Client: The target is a MafI family immunity protein from Streptomyces: MAALLGDSPLASEAVITDVRDLLSHGEEALAFDTMCSWIYEDALPLTRQFHARLVALASEMETPTSVQRLDELLGD

The starting minibinder is: MRRPYRVYLRKTNRLVERAKSNGIVDEEFNRLASELYEAVEKIKNASEEVLEELKKEYRKVFKELLSYVVRKRKRQ

Folding the sequences together gives this model.
Amino acid sequence: MAALLGDSPLASEAVITDVRDLLSHGEEALAFDTMCSWIYEDALPLTRQFHARLVALASEMETPTSVQRLDELLGD
Amino acid sequence: MRRPYRVYLRKTNRLVERAKSNGIVDEEFNRLASELYEAVEKIKNASEEVLEELKKEYRKVFKELLSYVVRKRKRQ
Repeated sequence: MAALLGDSPLASEAVITDVRDLLSHGEEALAFDTMCSWIYEDALPLTRQFHARLVALASEMETPTSVQRLDELLGD
Repeated sequence: MRRPYRVYLRKTNRLVERAKSNGIVDEEFNRLASELYEAVEKIKNASEEVLEELKKEYRKVFKELLSYVVRKRKRQ
């Protein structure tokens, strides 16, 4: 999870800090969902490789709705 | 940025749902949750001039609720 956040397209330090705070409290699934939600709402572009990492982690956490519609952010 | 309040609302719902599934539904929890949903509503209706201050208020109340939930879970 932490490595995924570091590689993410998120640019706002406030958002990154919020996600890390959730991780520090042991709320890994909530942290992951929050990161994905910001990516979606800010329409941040994703590489296919990063999107695949997101989908894999969502499956591992049994939270597939966290990555719902993120495939819409893939580049050409 | 499209609709930042939707991220705050989703994040709030997920924390509240996790707390309830762990049996944390006492009076202090209800008060903090109510304050947090009020903060989300303020962000939803905010003008640009006050939006950043309202986000800071949300973060403060969210951290209070998160800390409370974590403490109650450890005592169980």

Consultant: Every structure and binding verdict here is computed, not measured.

Client: Binder Val70, in helix 3, rests against target His25. How does Val70Ala rank against the starting design?

Consultant: It is predicted to bind more strongly and is carried forward. Ala70 only grazes His25, while binder Leu15 and Leu66 gain contact with target Leu30 and Leu22, respectively. A smaller side chain may let the helices settle closer.

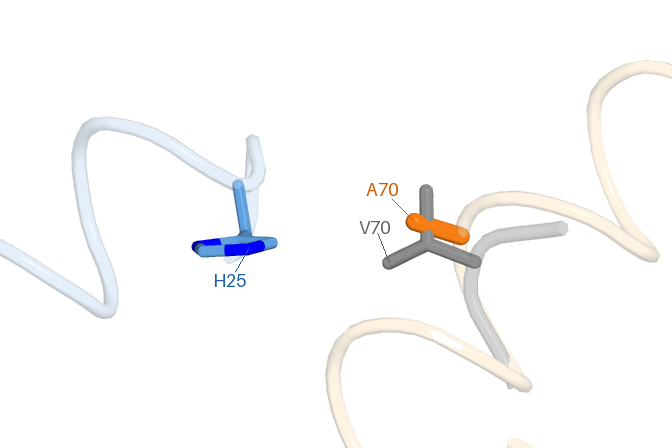
Val70Ala beside target His25, with the old side chain gray, the new orange and the target blue. Only one of the repeated predictions is pictured each time, with dashes for its possible hydrogen bonds; the text goes by what most predictions agree on, which may be fewer bonds.

Client: What would you anticipate from Arg2Tyr/Arg3Gln/Arg14Phe? Binder loop residues Arg2 and Arg3 respectively brush and salt-bridge target Glu41. Arg14, in helix 1, touches target Leu30, salt-bridges Asp33 and hydrogen-bonds Thr65.

Consultant: A predicted decline. Tyr2 hydrogen-bonds target Asp42, and Phe14 meets target Ala29, Leu30 and Asp33, but both salt bridges vanish, as does binder Arg59's with target Asp18. Lost charge pairing may be responsible.

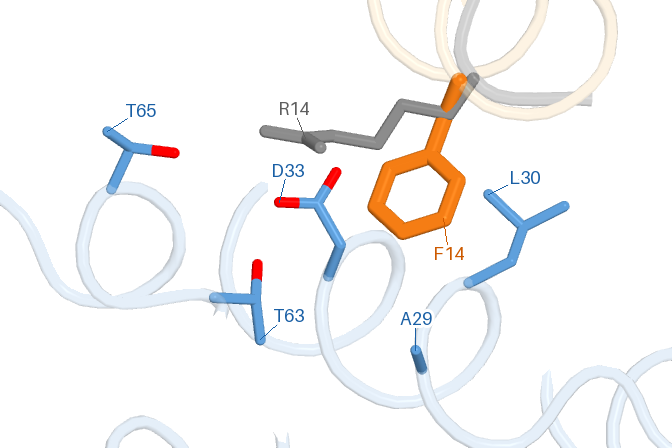
Arg14Phe near target Ala29, Leu30 and Asp33.

Client: Binder Lys11, in helix 1, touches target Thr34. Does Lys11Ile strengthen or weaken binding?

Consultant: It is predicted to weaken it greatly. Ile11 still touches Thr34, and binder Arg10 loses its packing against target Asp33, which hardly explains so large a drop.

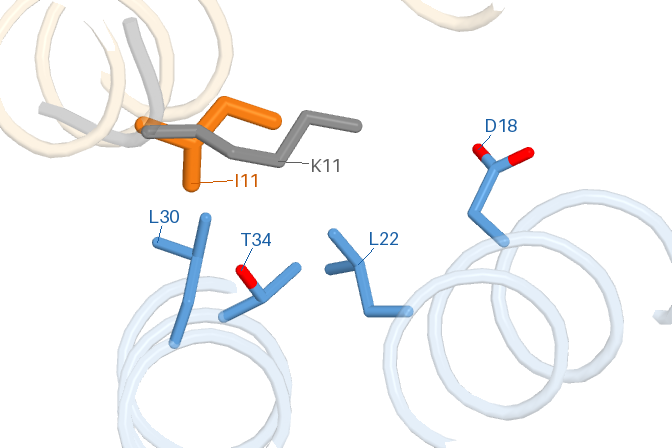
Lys11Ile near target Leu30 and Thr34.

Client: Binder Arg10 salt-bridges target Asp33. Will Arg10His engage the target more strongly?

Consultant: No, less strongly, by prediction. His10 touches and hydrogen-bonds Asp33, but a mostly neutral histidine probably cannot replace arginine's charge.

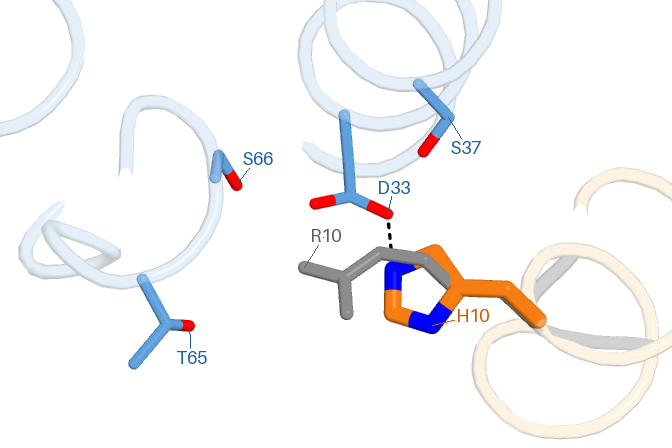
Arg10His near target Asp33 and Ser37.

Client: Binder Arg18 and Arg73 salt-bridge target Glu27 from helices 1 and 3. How does Arg18Leu/Arg73Trp rank?

Consultant: The best design so far is predicted to bind far more strongly. The variant cannot be placed reliably, so its contacts are unknown. Lost charge, added bulk or both could contribute.

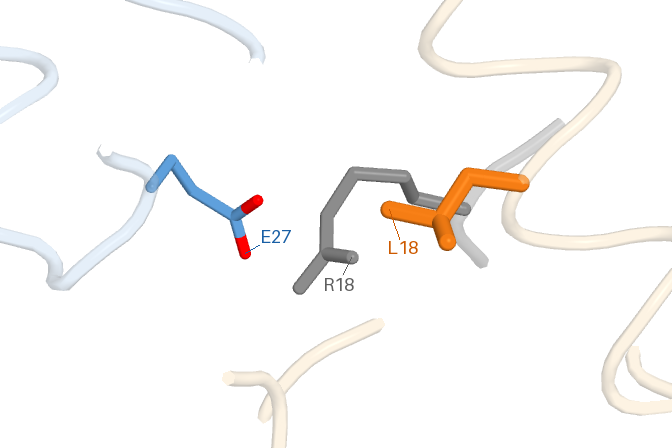
Arg18Leu beside target Glu27.

Client: Binder Phe62, in helix 3, lies against target Leu22. What would Phe62Gln bring?

Consultant: Essentially no predicted change, so Phe62 stays. Gln62 hydrogen-bonds target Asp18, which loses its salt bridge to binder Arg59, while binder Lys11 reaches target Leu30. These shifts may cancel out.

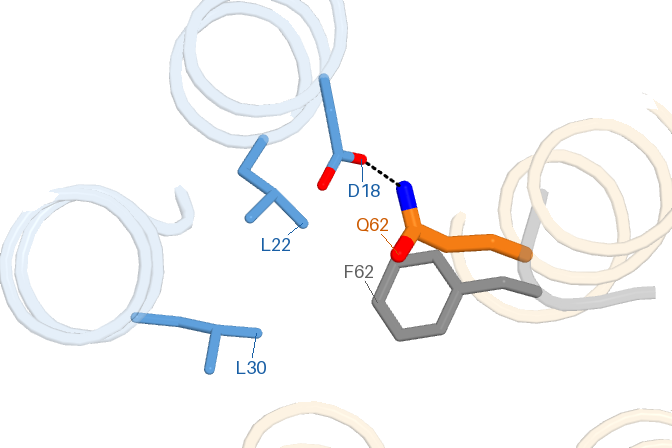
Phe62Gln near target Asp18 and Leu22.

Client: Binder Asn13 and Tyr37, in helices 1 and 2, make no lasting target contact. Does Asn13Thr/Tyr37Lys help or hurt?

Consultant: It is predicted to strengthen binding, and both replacements are kept. Neither new residue engages the target, but binder Lys11 gains contact with target Leu30, suggesting an indirect effect.

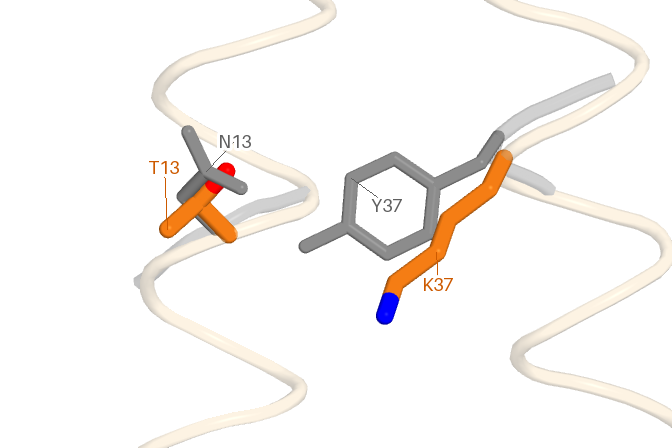
Asn13Thr/Tyr37Lys, with no target residue close enough to draw.

Client: Will Tyr8Phe/Lys11Ile/Lys74Arg bind more strongly? Binder Tyr8 leans on target Trp38, Lys11 touches target Leu30 and Thr34, and Lys74 has no regular target partner.

Consultant: Yes, the prediction is stronger, and all three are kept. Phe8 retains Trp38 and Ile11 retains Thr34. Binder Arg59 gains packing against target Ala14 and Asp18, and Leu66 against target Asp21, while binder Arg6 and Arg10 lose some. Lys11Ile alone fared badly earlier, so its effect seems to depend on the surrounding sequence, and no single replacement earns the credit.

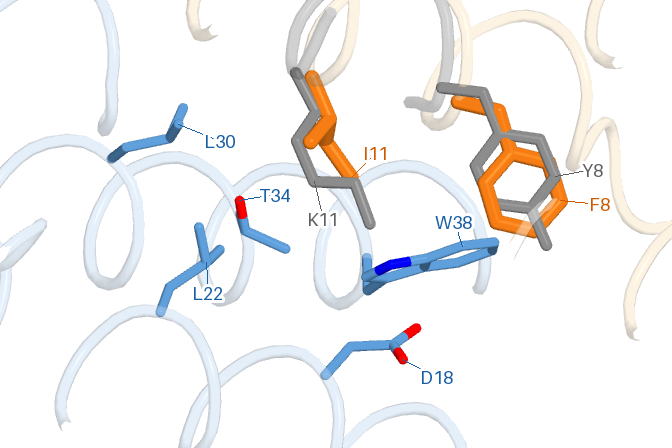
Tyr8Phe/Lys11Ile near target Leu30, Thr34 and Trp38.

Client: Binder Phe62 touches target Leu22, while Arg73 bonds to target Glu27 and the His25 backbone. Where does Phe62Trp/Arg73Val rank?

Consultant: Below the best design so far in predicted binding. Trp62 spreads across target Asp18, Asp21 and Leu22, but Val73 loses contact. The larger ring may not compensate for the missing bonds.

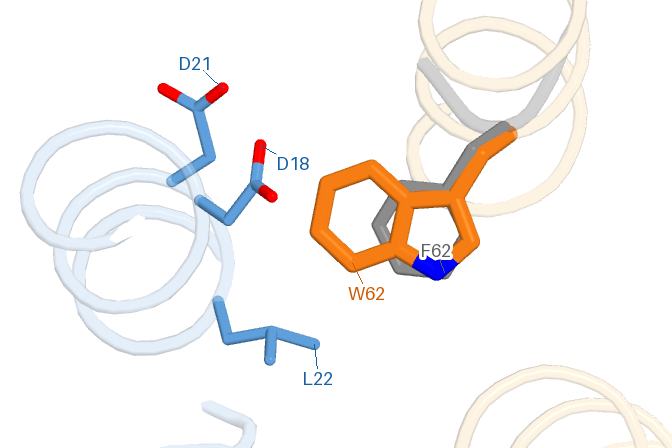
Phe62Trp near target Asp18, Asp21 and Leu22.

Client: Binder Arg6, Arg14 and Arg59 salt-bridge target Glu41, Asp33 and Asp18, respectively. What do you expect from Arg6Met/Arg14Lys/Arg59Leu?

Consultant: A steep predicted decline, with no dependable binding arrangement. Removing two positive charges and shortening a third side chain plausibly suits this acidic surface poorly.

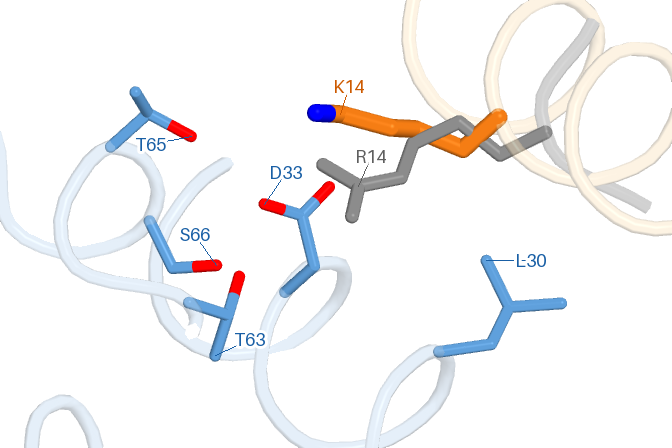
Arg14Lys near target Leu30, Asp33 and Thr65.

Client: Binder Phe8 touches target Trp38, Phe62 touches target Leu22, and Ser67 skims target His25. Does Phe8Tyr/Phe62Tyr/Ser67Tyr strengthen or weaken binding?

Consultant: It is predicted to weaken it sharply, leaving the binder's placement uncertain. Earlier designs accommodated Tyr8, so crowding at 62 or 67 is a reasonable but unproven suspicion.

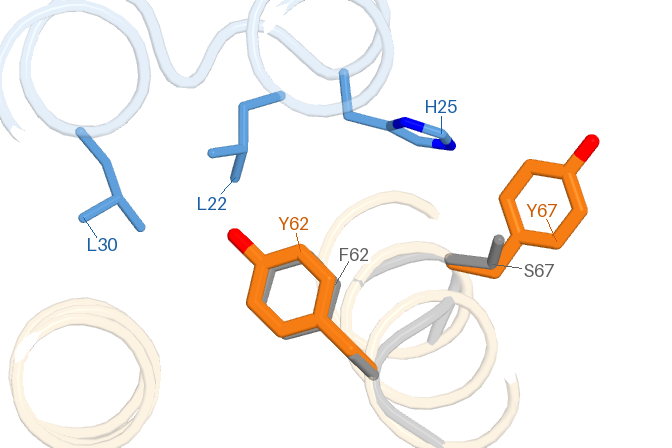
Phe62Tyr/Ser67Tyr laid onto the earlier design's pose, near target Leu22, His25 and Leu30.

Client: Will Arg18Ile/Phe62Leu/Arg73Ala hold the target more tightly? Both binder arginines pair with target Glu27, and Phe62 meets target Leu22.

Consultant: No, about as tightly in the prediction, so it is not adopted. Leu62 and Ala73 fall out of contact, while Ile18 lies against target Glu27 and Leu30. That packing, with some regained by binder Arg6 and Arg10, may offset the losses.

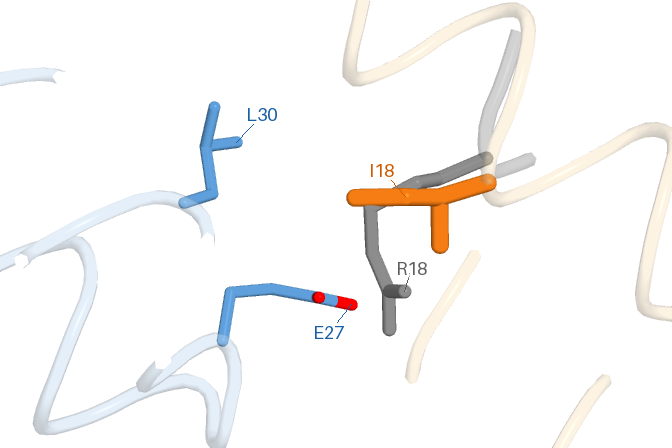
Arg18Ile near target Glu27 and Leu30.

Client: Binder Arg14 touches target Leu30 and salt-bridges Asp33, whereas binder Asn30, in helix 2, has no stable target contact. How does Arg14Leu/Asn30Gln compare?

Consultant: Predicted binding looks equivalent, and the best design so far stands. Gln30 stays uninvolved, and Leu14 touches both target residues without the salt bridge, suggesting that a well-fitting aliphatic chain can suffice here.

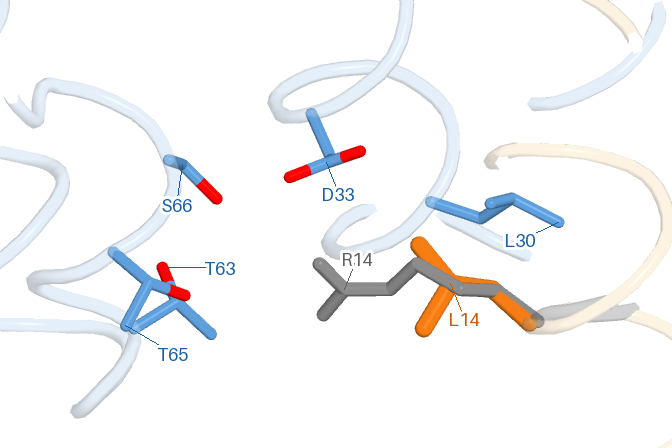
Arg14Leu near target Leu30 and Asp33.

Client: Binder Pro4, in helix 1, sits against target Trp38, and Ile11 against target Thr34. What should Pro4Lys/Ile11Val do?

Consultant: Predicted binding falls a long way. Both contacts persist and Lys4 even salt-bridges target Asp42, so the contacts do not explain it. Proline's rigidity or isoleucine's extra bulk might matter.

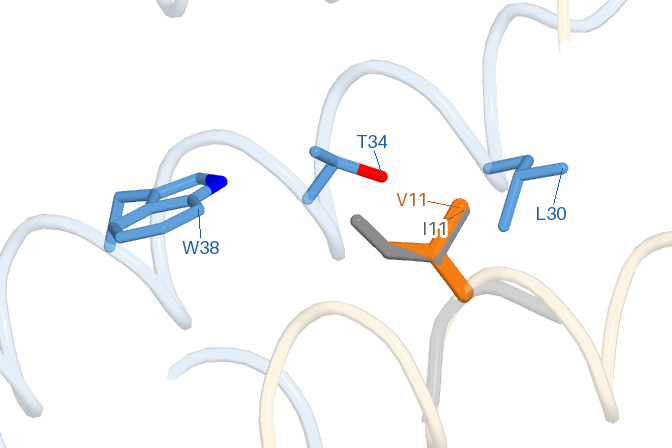
Ile11Val near target Leu30, Thr34 and Trp38.

Client: Does Ile11Val/Arg59Phe/Leu66Phe raise or lower affinity? Binder Ile11 meets target Thr34, Arg59 meets target Ala14 and Asp18, and Leu66 meets target Asp21, Leu22 and His25.

Consultant: It greatly lowers predicted affinity, and no trustworthy complex emerges. Losing the Asp18 salt bridge, crowding position 66 or shrinking position 11 could each contribute.

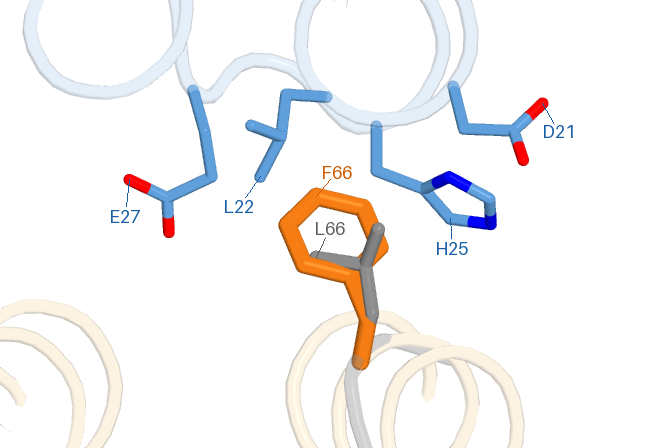
Leu66Phe laid onto the earlier design's pose, near target Asp21, Leu22 and His25.

Client: Binder Val25 in a loop, Ile43 in helix 2 and Arg75 in helix 3 all lack consistent target contact. Will Val25Thr/Ile43Val/Arg75Gln bind more strongly?

Consultant: Yes, according to the prediction, and all three are carried forward. None gains a contact, and binder Arg73 loses its hydrogen bond to the target His25 backbone, so the contacts leave the gain unexplained.

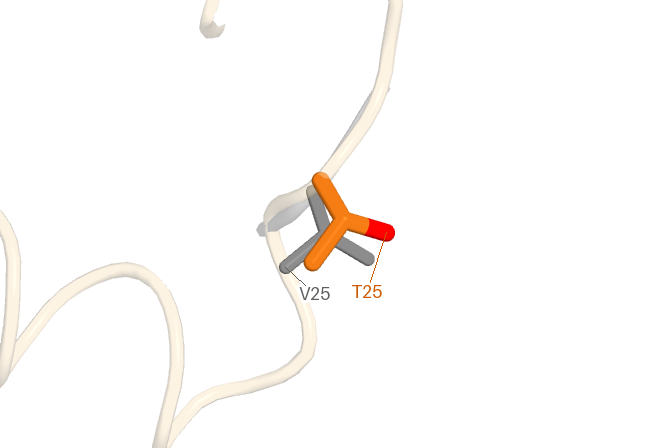
Val25Thr, with no target residue near enough to show.

Client: How does Arg14Leu/Val50Ala/Arg73Lys rank? Binder Arg14 engages target Leu30 and Asp33, Arg73 pairs with target Glu27, and Val50, in helix 3, has no settled target partner.

Consultant: Level with the best design so far in predicted binding, so it is not kept. Leu14 retains the packing without the salt bridge, Lys73 still pairs with Glu27, and Ala50 stays uninvolved. The replacements probably preserve enough of the original interactions.

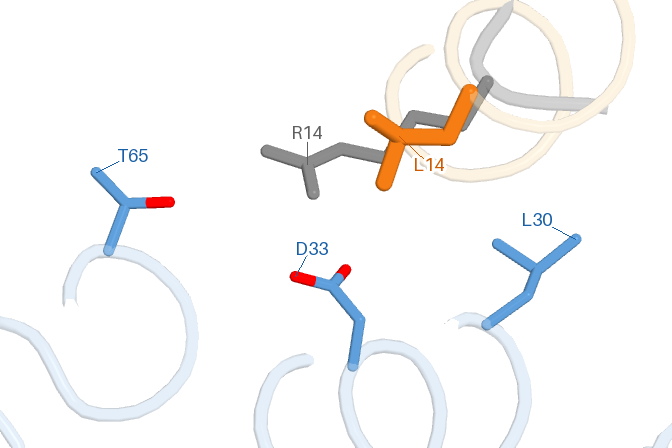
Arg14Leu near target Leu30, Asp33 and Thr65.

Client: Which design is best overall?

Consultant: The one carrying Tyr8Phe/Lys11Ile/Asn13Thr/Val25Thr/Tyr37Lys/Ile43Val/Val70Ala/Lys74Arg/Arg75Gln. Its interface is modelled confidently, and it is predicted to bind far better than the start. Its sequence is: MRRPYRVFLRITTRLVERAKSNGITDEEFNRLASELKEAVEKVKNASEEVLEELKKEYRKVFKELLSYVARKRRQQ

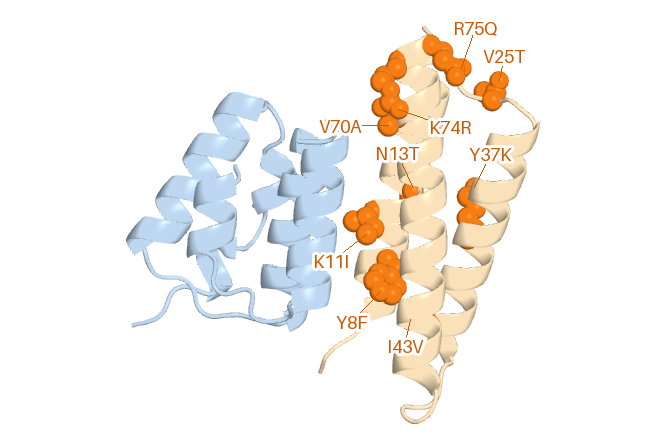
The final complex, with the target pale blue, the binder pale orange and side chains that differ from the start as orange spheres.

Client: What does this target want from a binder?

Consultant: The predictions favor positive side chains on helices 1 and 3 facing its acidic residues. Binder Arg6, Arg10, Arg59 and Lys63 pair with target Glu41, Asp33, Asp18 and Asp21, respectively, with Arg10 the most directly supported. Charge at binder positions 14, 18 and 73 looks more negotiable, since some variants with aliphatic residues there hold level.

They also favor closely fitted nonpolar packing: binder Pro4, Val7 and Phe8 around target Trp38, Leu15 on target Leu30, Leu66 by target Leu22, and a small Ala70 facing target His25. Binder Ile11 on target Thr34 is favored only alongside other replacements.

They argue against histidine at 10 and against removing the charges at 6 and 59 together. Variants with new or larger aromatics at 14, 62, 66, 67 or 73, or valine at 11, also lose ground, though always with other replacements present. Finally, extra contacts do not guarantee better predicted binding, and positions outside the interface can improve it.